# Mutating a minibinder against a ferric iron ABC transporter subunit

The target was the ATP-binding protein of a ferric iron ABC transporter from the Klebsiella/Raoultella group.

Target sequence: MDEETALFLGDALILPARLSPGRASCALGDLATDALHPAGEGRVMLRPEQLSVSVSGPQESTAIIRDVDFSGQLSTLTLSMAGHERPIVLRTVSQPAWQPGAMVRLTVSGKARVFSG

Starting minibinder, 72 residues: QRAELRRAIAKLKNPDMRKFAEAFLKRLEDGEFEDKEEYADRLRDLIREHAKSFDSTDPYAALALLRYLASN

Co-folded model of the target and the binder:
């Protein structure tokens, strides 16, 4: 799936990354990738279901909650991640800690998809 | 560490947070040390108040400031 197709589908988080074979270093840390690829600059794609959010201290946090839309059992979080121009939008189980200004750590499960380039 | 903190503060666009951070940096440079926990609490309150208006640079600077206060 190329970058234009991924962006067209609308849900993906796309981040610049420094690539090494089987790994990518990006704003969310050092991630496993879905393929071996040459070292160099590139981008990775993550789907929202790969992201987990927890309230954390400043050393561990990568984002700040910008807004919370409470819908009962689920909340929609809008996150400002350091160094990432677009806000990140996630749905997750509601909890009292979701408040504007809360510092959060984003963690990734599974593998990131690499775009060359 | 002060050079990196200064660069982070320079990237702040939110005027209330920038004013707070510049005042903190001036006191630090003048050797006037205060309770860093109190500064961290005030910064957290400002972050909470202004979070909806953050762009991509404000969280970088806010986290850098909080990390500095926590480590010193």
């Amino acid at each position: 799936m190329d970058e234009e197709t991924a962006l067209f589908l609308g849900d993906a988080l796309i981040l610049p990354a420094r690539l090494s074979p089987g790994r990518a270093s990006c704003a969310l840390g050092d991630l496993a990738t879905d393929a071996l690829h040459p070292a160099g600059e590139g981008r990775v794609m993550l789907r929202p279901e790969q992201l987990s959010v927890s309230v954390s201290g400043p050393q561990e946090s990568t984002a700040i909650i910008r807004d919370v839309d409470f819908s009962g059992q689920l909340s929609t979080l809008t996150l400002s991640m350091a160094g990432h121009e677009r806000p990140i939008v996630l749905r997750t189980v509601s909890q009292p800690a979701w408040q504007p200004g809360a510092m959060v750590r984003l963690t990734v499960s599974g593998k990131a998809r690499v775009f060359s380039g | 560490q002060r050079a990196e903190l200064r660069r982070a503060i320079a990237k702040l666009k939110n005027p209330d947070m920038r004013k707070f951070a510049e005042a903190f940096l001036k006191r630090l440079e003048d050797g006037e040390f205060e309770d860093k926990e109190e500064y961290a609490d005030r910064l957290r309150d400002l972050i909470r108040e202004h979070a909806k208006s953050f762009d991509s640079t404000d969280p970088y600077a806010a986290l850098a400031l909080l990390r500095y206060l926590a480590s010193n």

All structures and changes in binding described here came from computation, and none was measured.

## Round 1: Pro59Ala

Pro59, in helix 4 of the binder, rested against target Ile64 and Ser80 before it was replaced with alanine. Predicted affinity rose, and this variant became the template, the design on which further mutations were made.

Ala59 stayed against Ser80, and the backbone of binder Phe54 gained hydrogen bonds to target Arg66 and Ser80. Removing the rigid proline ring may have let the neighbouring loop settle against the target's strands.

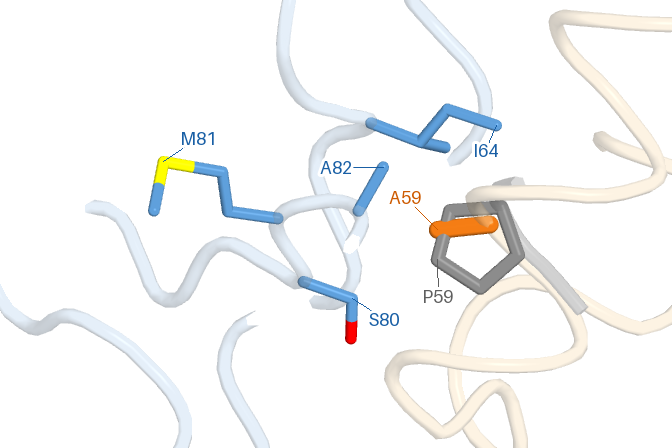
Pro59Ala, with the old side chain in gray, the new one in orange, and target Ile64, Ser80, Met81 and Ala82 in blue. In every panel, a dashed line is a polar contact in that particular model; a bond that most other predictions lack is treated as absent in the text.

## Round 2: Ala70Glu

Near the end of helix 4, binder Ala70 only grazed target Pro58 and Gln59. With glutamate in its place, the modelled interaction got stronger, and Ala70Glu joined the template.

Glu70 lay against Pro58, and binder Leu63 now reached that proline too. No new salt bridge appeared, so the gain may have come from glutamate's methylene groups covering the ring while its charge stayed in water.

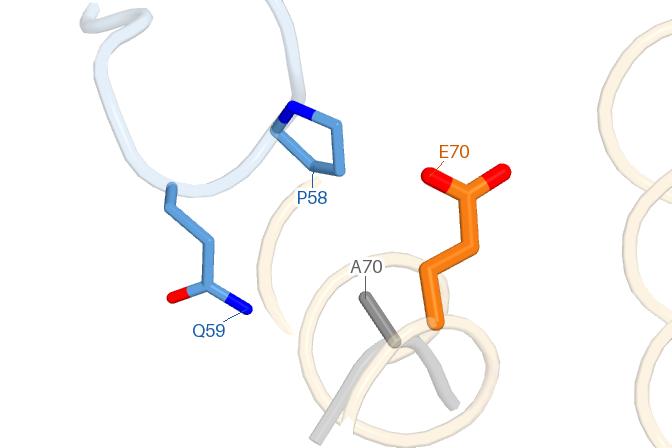
Ala70Glu beside target Pro58 and Gln59.

## Round 3: Leu66Phe

Leu66, on binder helix 4, sat against target Pro58 and Met103 and was changed to phenylalanine. Computed binding went down sharply, so the template kept its leucine.

Phe66 touched the same partners, but binder Leu63 lost its contact with Pro58. The larger, stiffer ring probably held the helix away from the target.

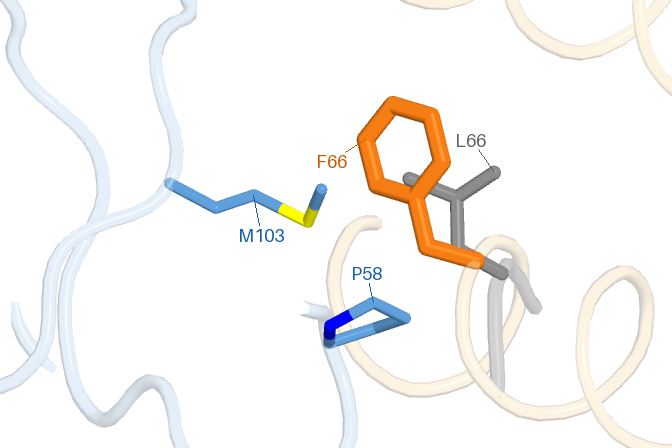
Leu66Phe with target Pro58 and Met103.

## Round 4: Ala51Gln

Glutamine replaced Ala51, a binder loop residue that nestled against target Pro100. The mutation was predicted to be strongly deleterious and was dropped.

The variant could not be placed reliably on the target, which left its contacts unknown. One plausible explanation is that the loop approached Pro100 too closely to accommodate much more than a methyl group.

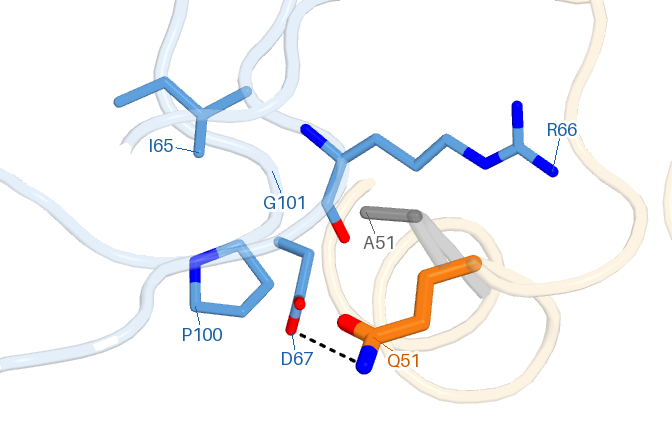
Ala51Gln near target Arg66, Asp67, Pro100 and Gly101.

## Round 5: Lys52Arg

In the same binder loop, Lys52 made a salt bridge with target Asp67 and a backbone hydrogen bond to target Arg66. Changing it to arginine left predicted affinity about where it was, and lysine stayed in the template.

Arg52 preserved both interactions. Either positive side chain could apparently pair with the aspartate, and the backbone bond required neither in particular.

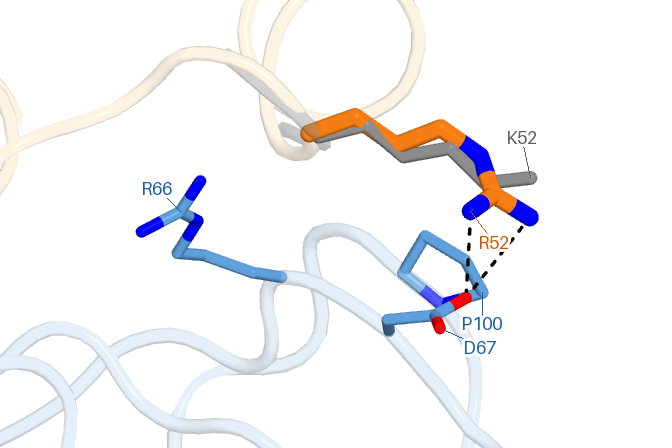
Lys52Arg with target Arg66, Asp67 and Pro100.

## Round 6: Leu63Tyr

Binder Leu63, in helix 4, lay among target Pro58, Ser61, Thr62, Ile64 and Met103. When it became tyrosine, the modelled interaction got much weaker, and the template was left alone.

No trustworthy arrangement of the complex emerged. Leucine had been closely surrounded, so a long aromatic side chain with a polar tip probably could not fit the same space.

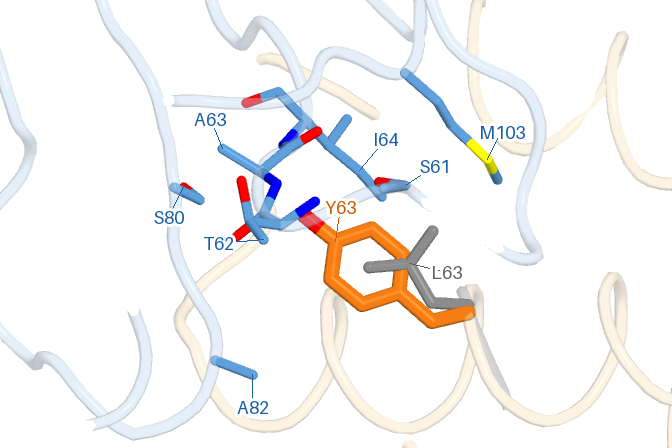
Leu63Tyr among target Ser61, Thr62, Ile64 and Met103.

## Round 7: Ala62Ser

Ala62 of binder helix 4, which made only glancing contact with target Ile64, was mutated to serine. The change was predicted to be neutral and was not carried forward.

Ser62 remained just as marginal to Ile64. At the edge of the interface, an added hydroxyl seemed to have little to gain or disturb.

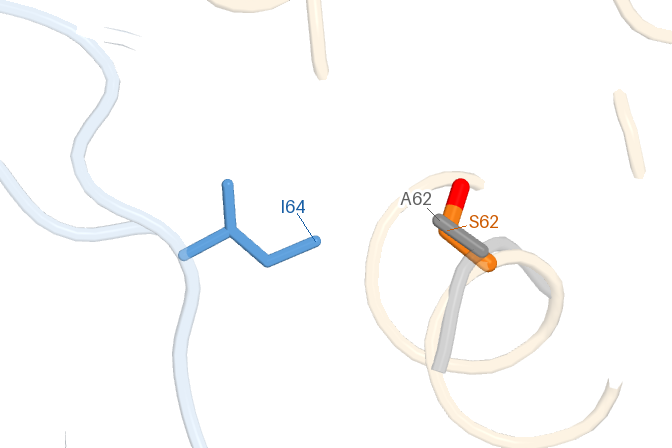
Ala62Ser next to target Ile64.

## Round 8: Glu70Phe

Binder Glu70, which had leaned on target Pro58 since round 2, was exchanged for phenylalanine. Predicted affinity fell steeply, and glutamate was retained.

Phe70 still met Pro58, but binder Leu63 no longer did. Aromatic rings often stack well with proline, yet here the bulk may have shifted the helix, where the slimmer, more flexible glutamate had left room for its neighbours.

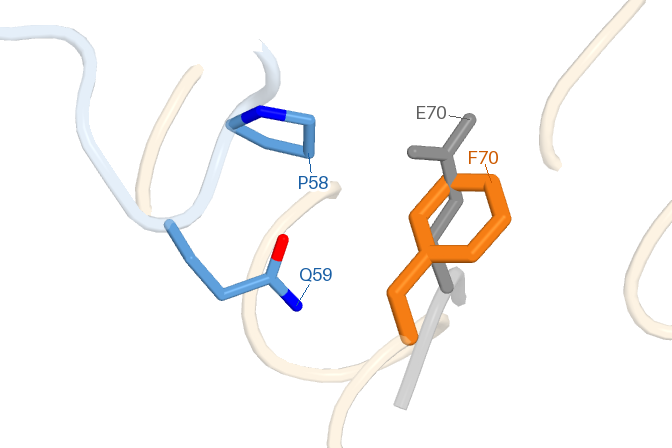
Glu70Phe beside target Pro58 and Gln59.

## Round 9: Ser56Ile

Ser56, early in binder helix 4, skimmed the target stretch from Met81 to Glu85. Isoleucine at this position sent computed binding far down, and the mutation was discarded.

The predicted complex was too uncertain for its contacts to be read. A branched, nonpolar side chain may have crowded the target loop or distorted the start of the helix. Light contact had evidently not meant that the position was free to change.

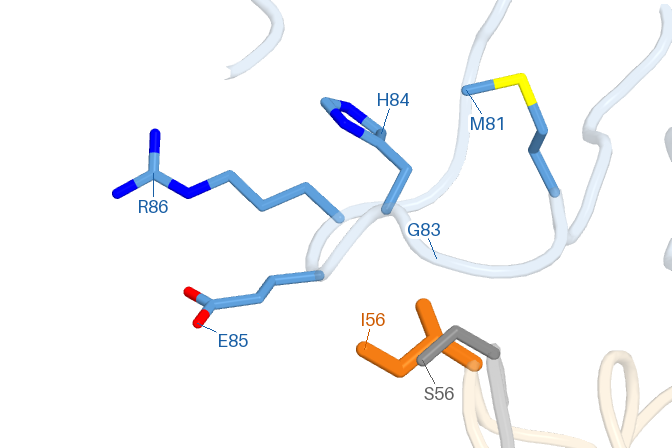
Ser56Ile near target Met81, Gly83, His84 and Glu85.

## Round 10: Ala62Val

Valine was tried in place of binder Ala62, on the fringe of target Ile64. The modelled interaction was essentially unchanged, so the template kept alanine.

Val62 made fuller contact with Ile64, and binder Ser71 gained a hydrogen bond to target Gln59. However, binder Ile47 in helix 3 lost its own contact with Ile64, and the gains and the loss may have cancelled.

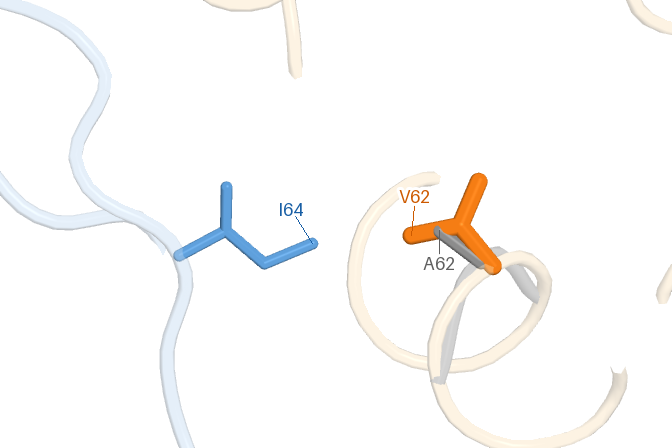
Ala62Val next to target Ile64.

## Round 11: Leu66Lys

Binder Leu66, in contact with target Pro58 and Met103, was changed to lysine. Predicted affinity fell, though less than with phenylalanine, and leucine remained.

Lys66 reached the same partners, but binder Leu63 came away from target Pro58 and Ser61, and binder Ile47 from target Ile64. Lysine's hydrocarbon stem probably imitated leucine in part, while its different shape and charged tip unsettled the surrounding fit.

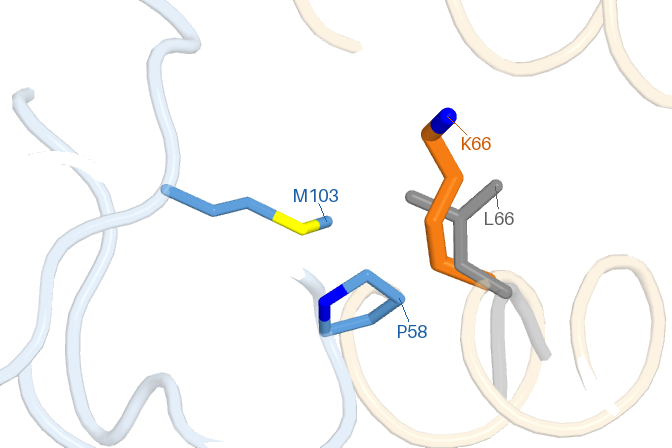
Leu66Lys with target Pro58 and Met103.

## Round 12: Leu63Arg

Arginine took the place of binder Leu63 in the patch formed by target Pro58, Ser61, Thr62, Ile64 and Met103. This was predicted to be highly deleterious, and the template did not change.

As with tyrosine, there was no dependable model of the bound state. Arginine was probably too long, and the patch offered no acidic side chain to offset the cost of burying its charge.

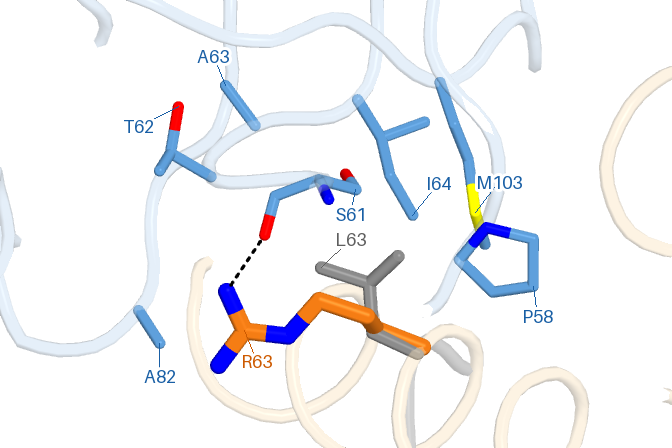
Leu63Arg among target Pro58, Ser61, Thr62, Ile64 and Met103.

## Round 13: Ala51Asp

Binder Ala51, the loop residue against target Pro100, was mutated to aspartate. Computed binding went down by a wide margin, and alanine was kept.

Where this variant would sit was unclear. Aspartate is shorter than glutamine, but both are larger and more polar than alanine, which suggested a tight, nonpolar spot. Repulsion from nearby target Asp67 may have added to the cost.

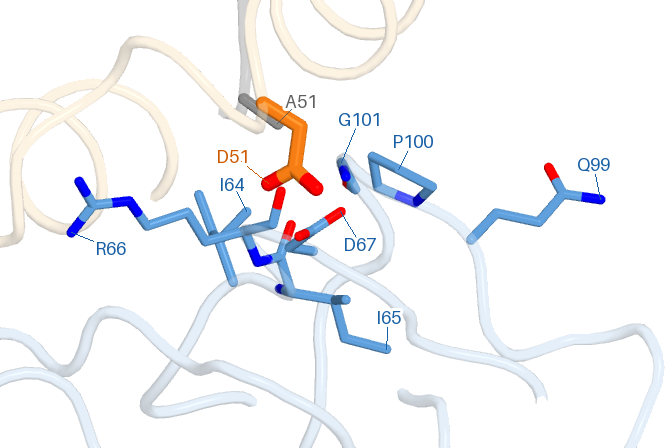
Ala51Asp, overlaid on the template's pose, near target Arg66, Asp67, Pro100 and Gly101.

## Round 14: Arg67Ala

Arg67, in binder helix 4, hydrogen-bonded to the backbones of target Pro58 and Ser61, lay against target Pro58 and Gln59, and had a backbone hydrogen bond to Gln59. It was cut back to alanine. Predicted affinity held roughly steady, and the template retained arginine.

Ala67 lost the hydrogen bonds but still touched Pro58 and Gln59, while binder Ser56 gained contact with target His84. Those bonds may have been worth little, as often happens where water competes for the same groups, or the new contact may have compensated.

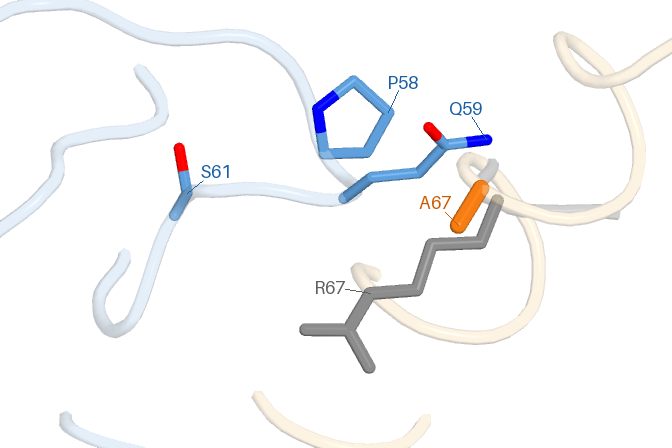
Arg67Ala with target Pro58, Gln59 and Ser61.

## Round 15: Phe54Leu

Phe54, in the binder loop, rested on target Ile64 and made a backbone hydrogen bond to target Ser80. Replacing it with leucine was predicted to be beneficial, and Phe54Leu entered the template alongside Pro59Ala and Ala70Glu.

Leu54 kept both interactions, so the contacts did not explain the gain. A smaller aliphatic side chain may simply have fitted Ile64 with less strain.

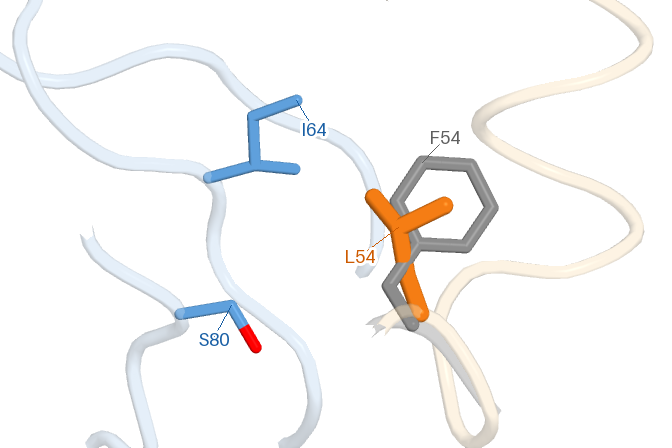
Phe54Leu beside target Ile64 and Ser80.

## Round 16: Leu66Phe

On the template that now carried Leu54, binder Leu66 still touched target Pro58 and Met103, and it was again changed to phenylalanine. The modelled interaction got far weaker, and the variant was set aside.

As in round 3, Phe66 kept both partners while binder Leu63 lost Pro58. The repetition pointed to a local problem of size that the change in the loop had not relieved.

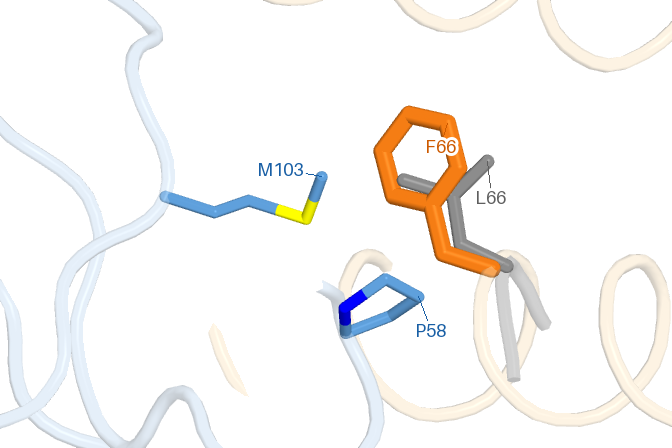
Leu66Phe alongside target Pro58 and Met103.

## Round 17: Ser53Asp

Binder loop residue Ser53, which just brushed target Arg66, became aspartate. Computed binding hardly moved, and serine stayed.

Asp53 likewise only brushed Arg66 and formed no salt bridge. Opposite charges need a suitable distance and orientation to pair, which this position probably did not provide.

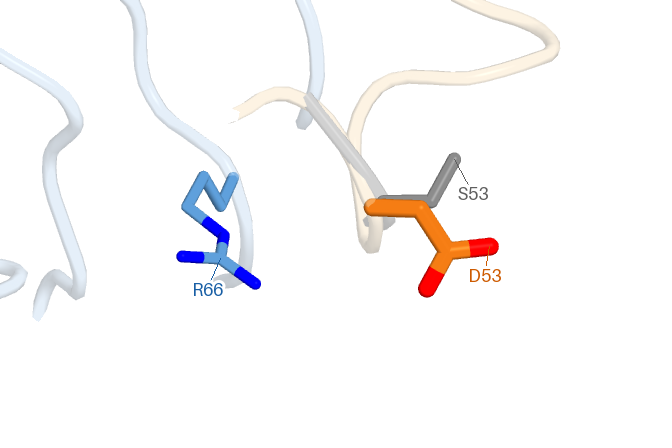
Ser53Asp near target Arg66.

## Round 18: Leu63Asp

Aspartate was substituted for binder Leu63, whose neighbours were target Pro58, Ser61, Thr62, Ile64 and Met103. Predicted affinity fell heavily, and the template kept leucine.

The variant's position on the target could not be resolved with confidence. Because aspartate is no larger than leucine, excess bulk could not account for every loss here. Together with tyrosine and arginine, it suggested that the site disfavored polar or charged groups.

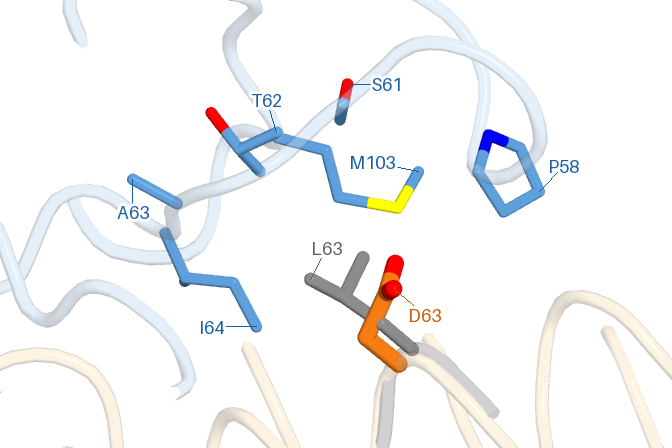
Leu63Asp, overlaid on the template's pose, among target Pro58, Ser61, Thr62, Ile64 and Met103.

## The final design: Phe54Leu, Pro59Ala and Ala70Glu

The best design overall was the template from round 15. Its predicted binding was far stronger than that of the starting minibinder, and its interface was modelled with confidence.

Final sequence: QRAELRRAIAKLKNPDMRKFAEAFLKRLEDGEFEDKEEYADRLRDLIREHAKSLDSTDAYAALALLRYLESN

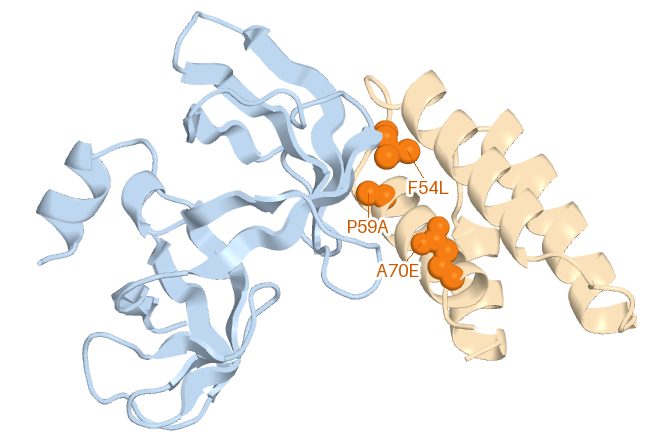
The whole final complex, with the target in pale blue, the binder in pale orange, and the side chains from Phe54Leu, Pro59Ala and Ala70Glu as orange spheres.

## What this target wants from a binder

The predictions favored compact, nonpolar side chains over target Pro58, Ile64 and Met103. Binder Leu63 and Leu66 appeared to carry this part of the interface, and every replacement tried at either position lowered computed binding. The contact between Leu63 and target Pro58 was a useful sign of fit: it appeared with glutamate at binder position 70 and vanished with phenylalanine at 66 or 70 and with lysine at 66.

In and near the binder loop, the predictions favored alanine at 51 against target Pro100, leucine over phenylalanine at 54 against target Ile64, and alanine over proline at 59. Backbone hydrogen bonds tied the loop to target Arg66 and Ser80, and either lysine or arginine at binder position 52 paired with target Asp67. Binder Ile47 and Tyr60 also touched the target but were never mutated.

The changes tried at binder positions 53, 62 and 67 made little predicted difference, even when hydrogen bonds came or went. The choices to avoid, by these predictions, were polar or charged side chains at 51 and 63, lysine at 66, isoleucine at 56, and aromatic rings at 63, 66 and 70.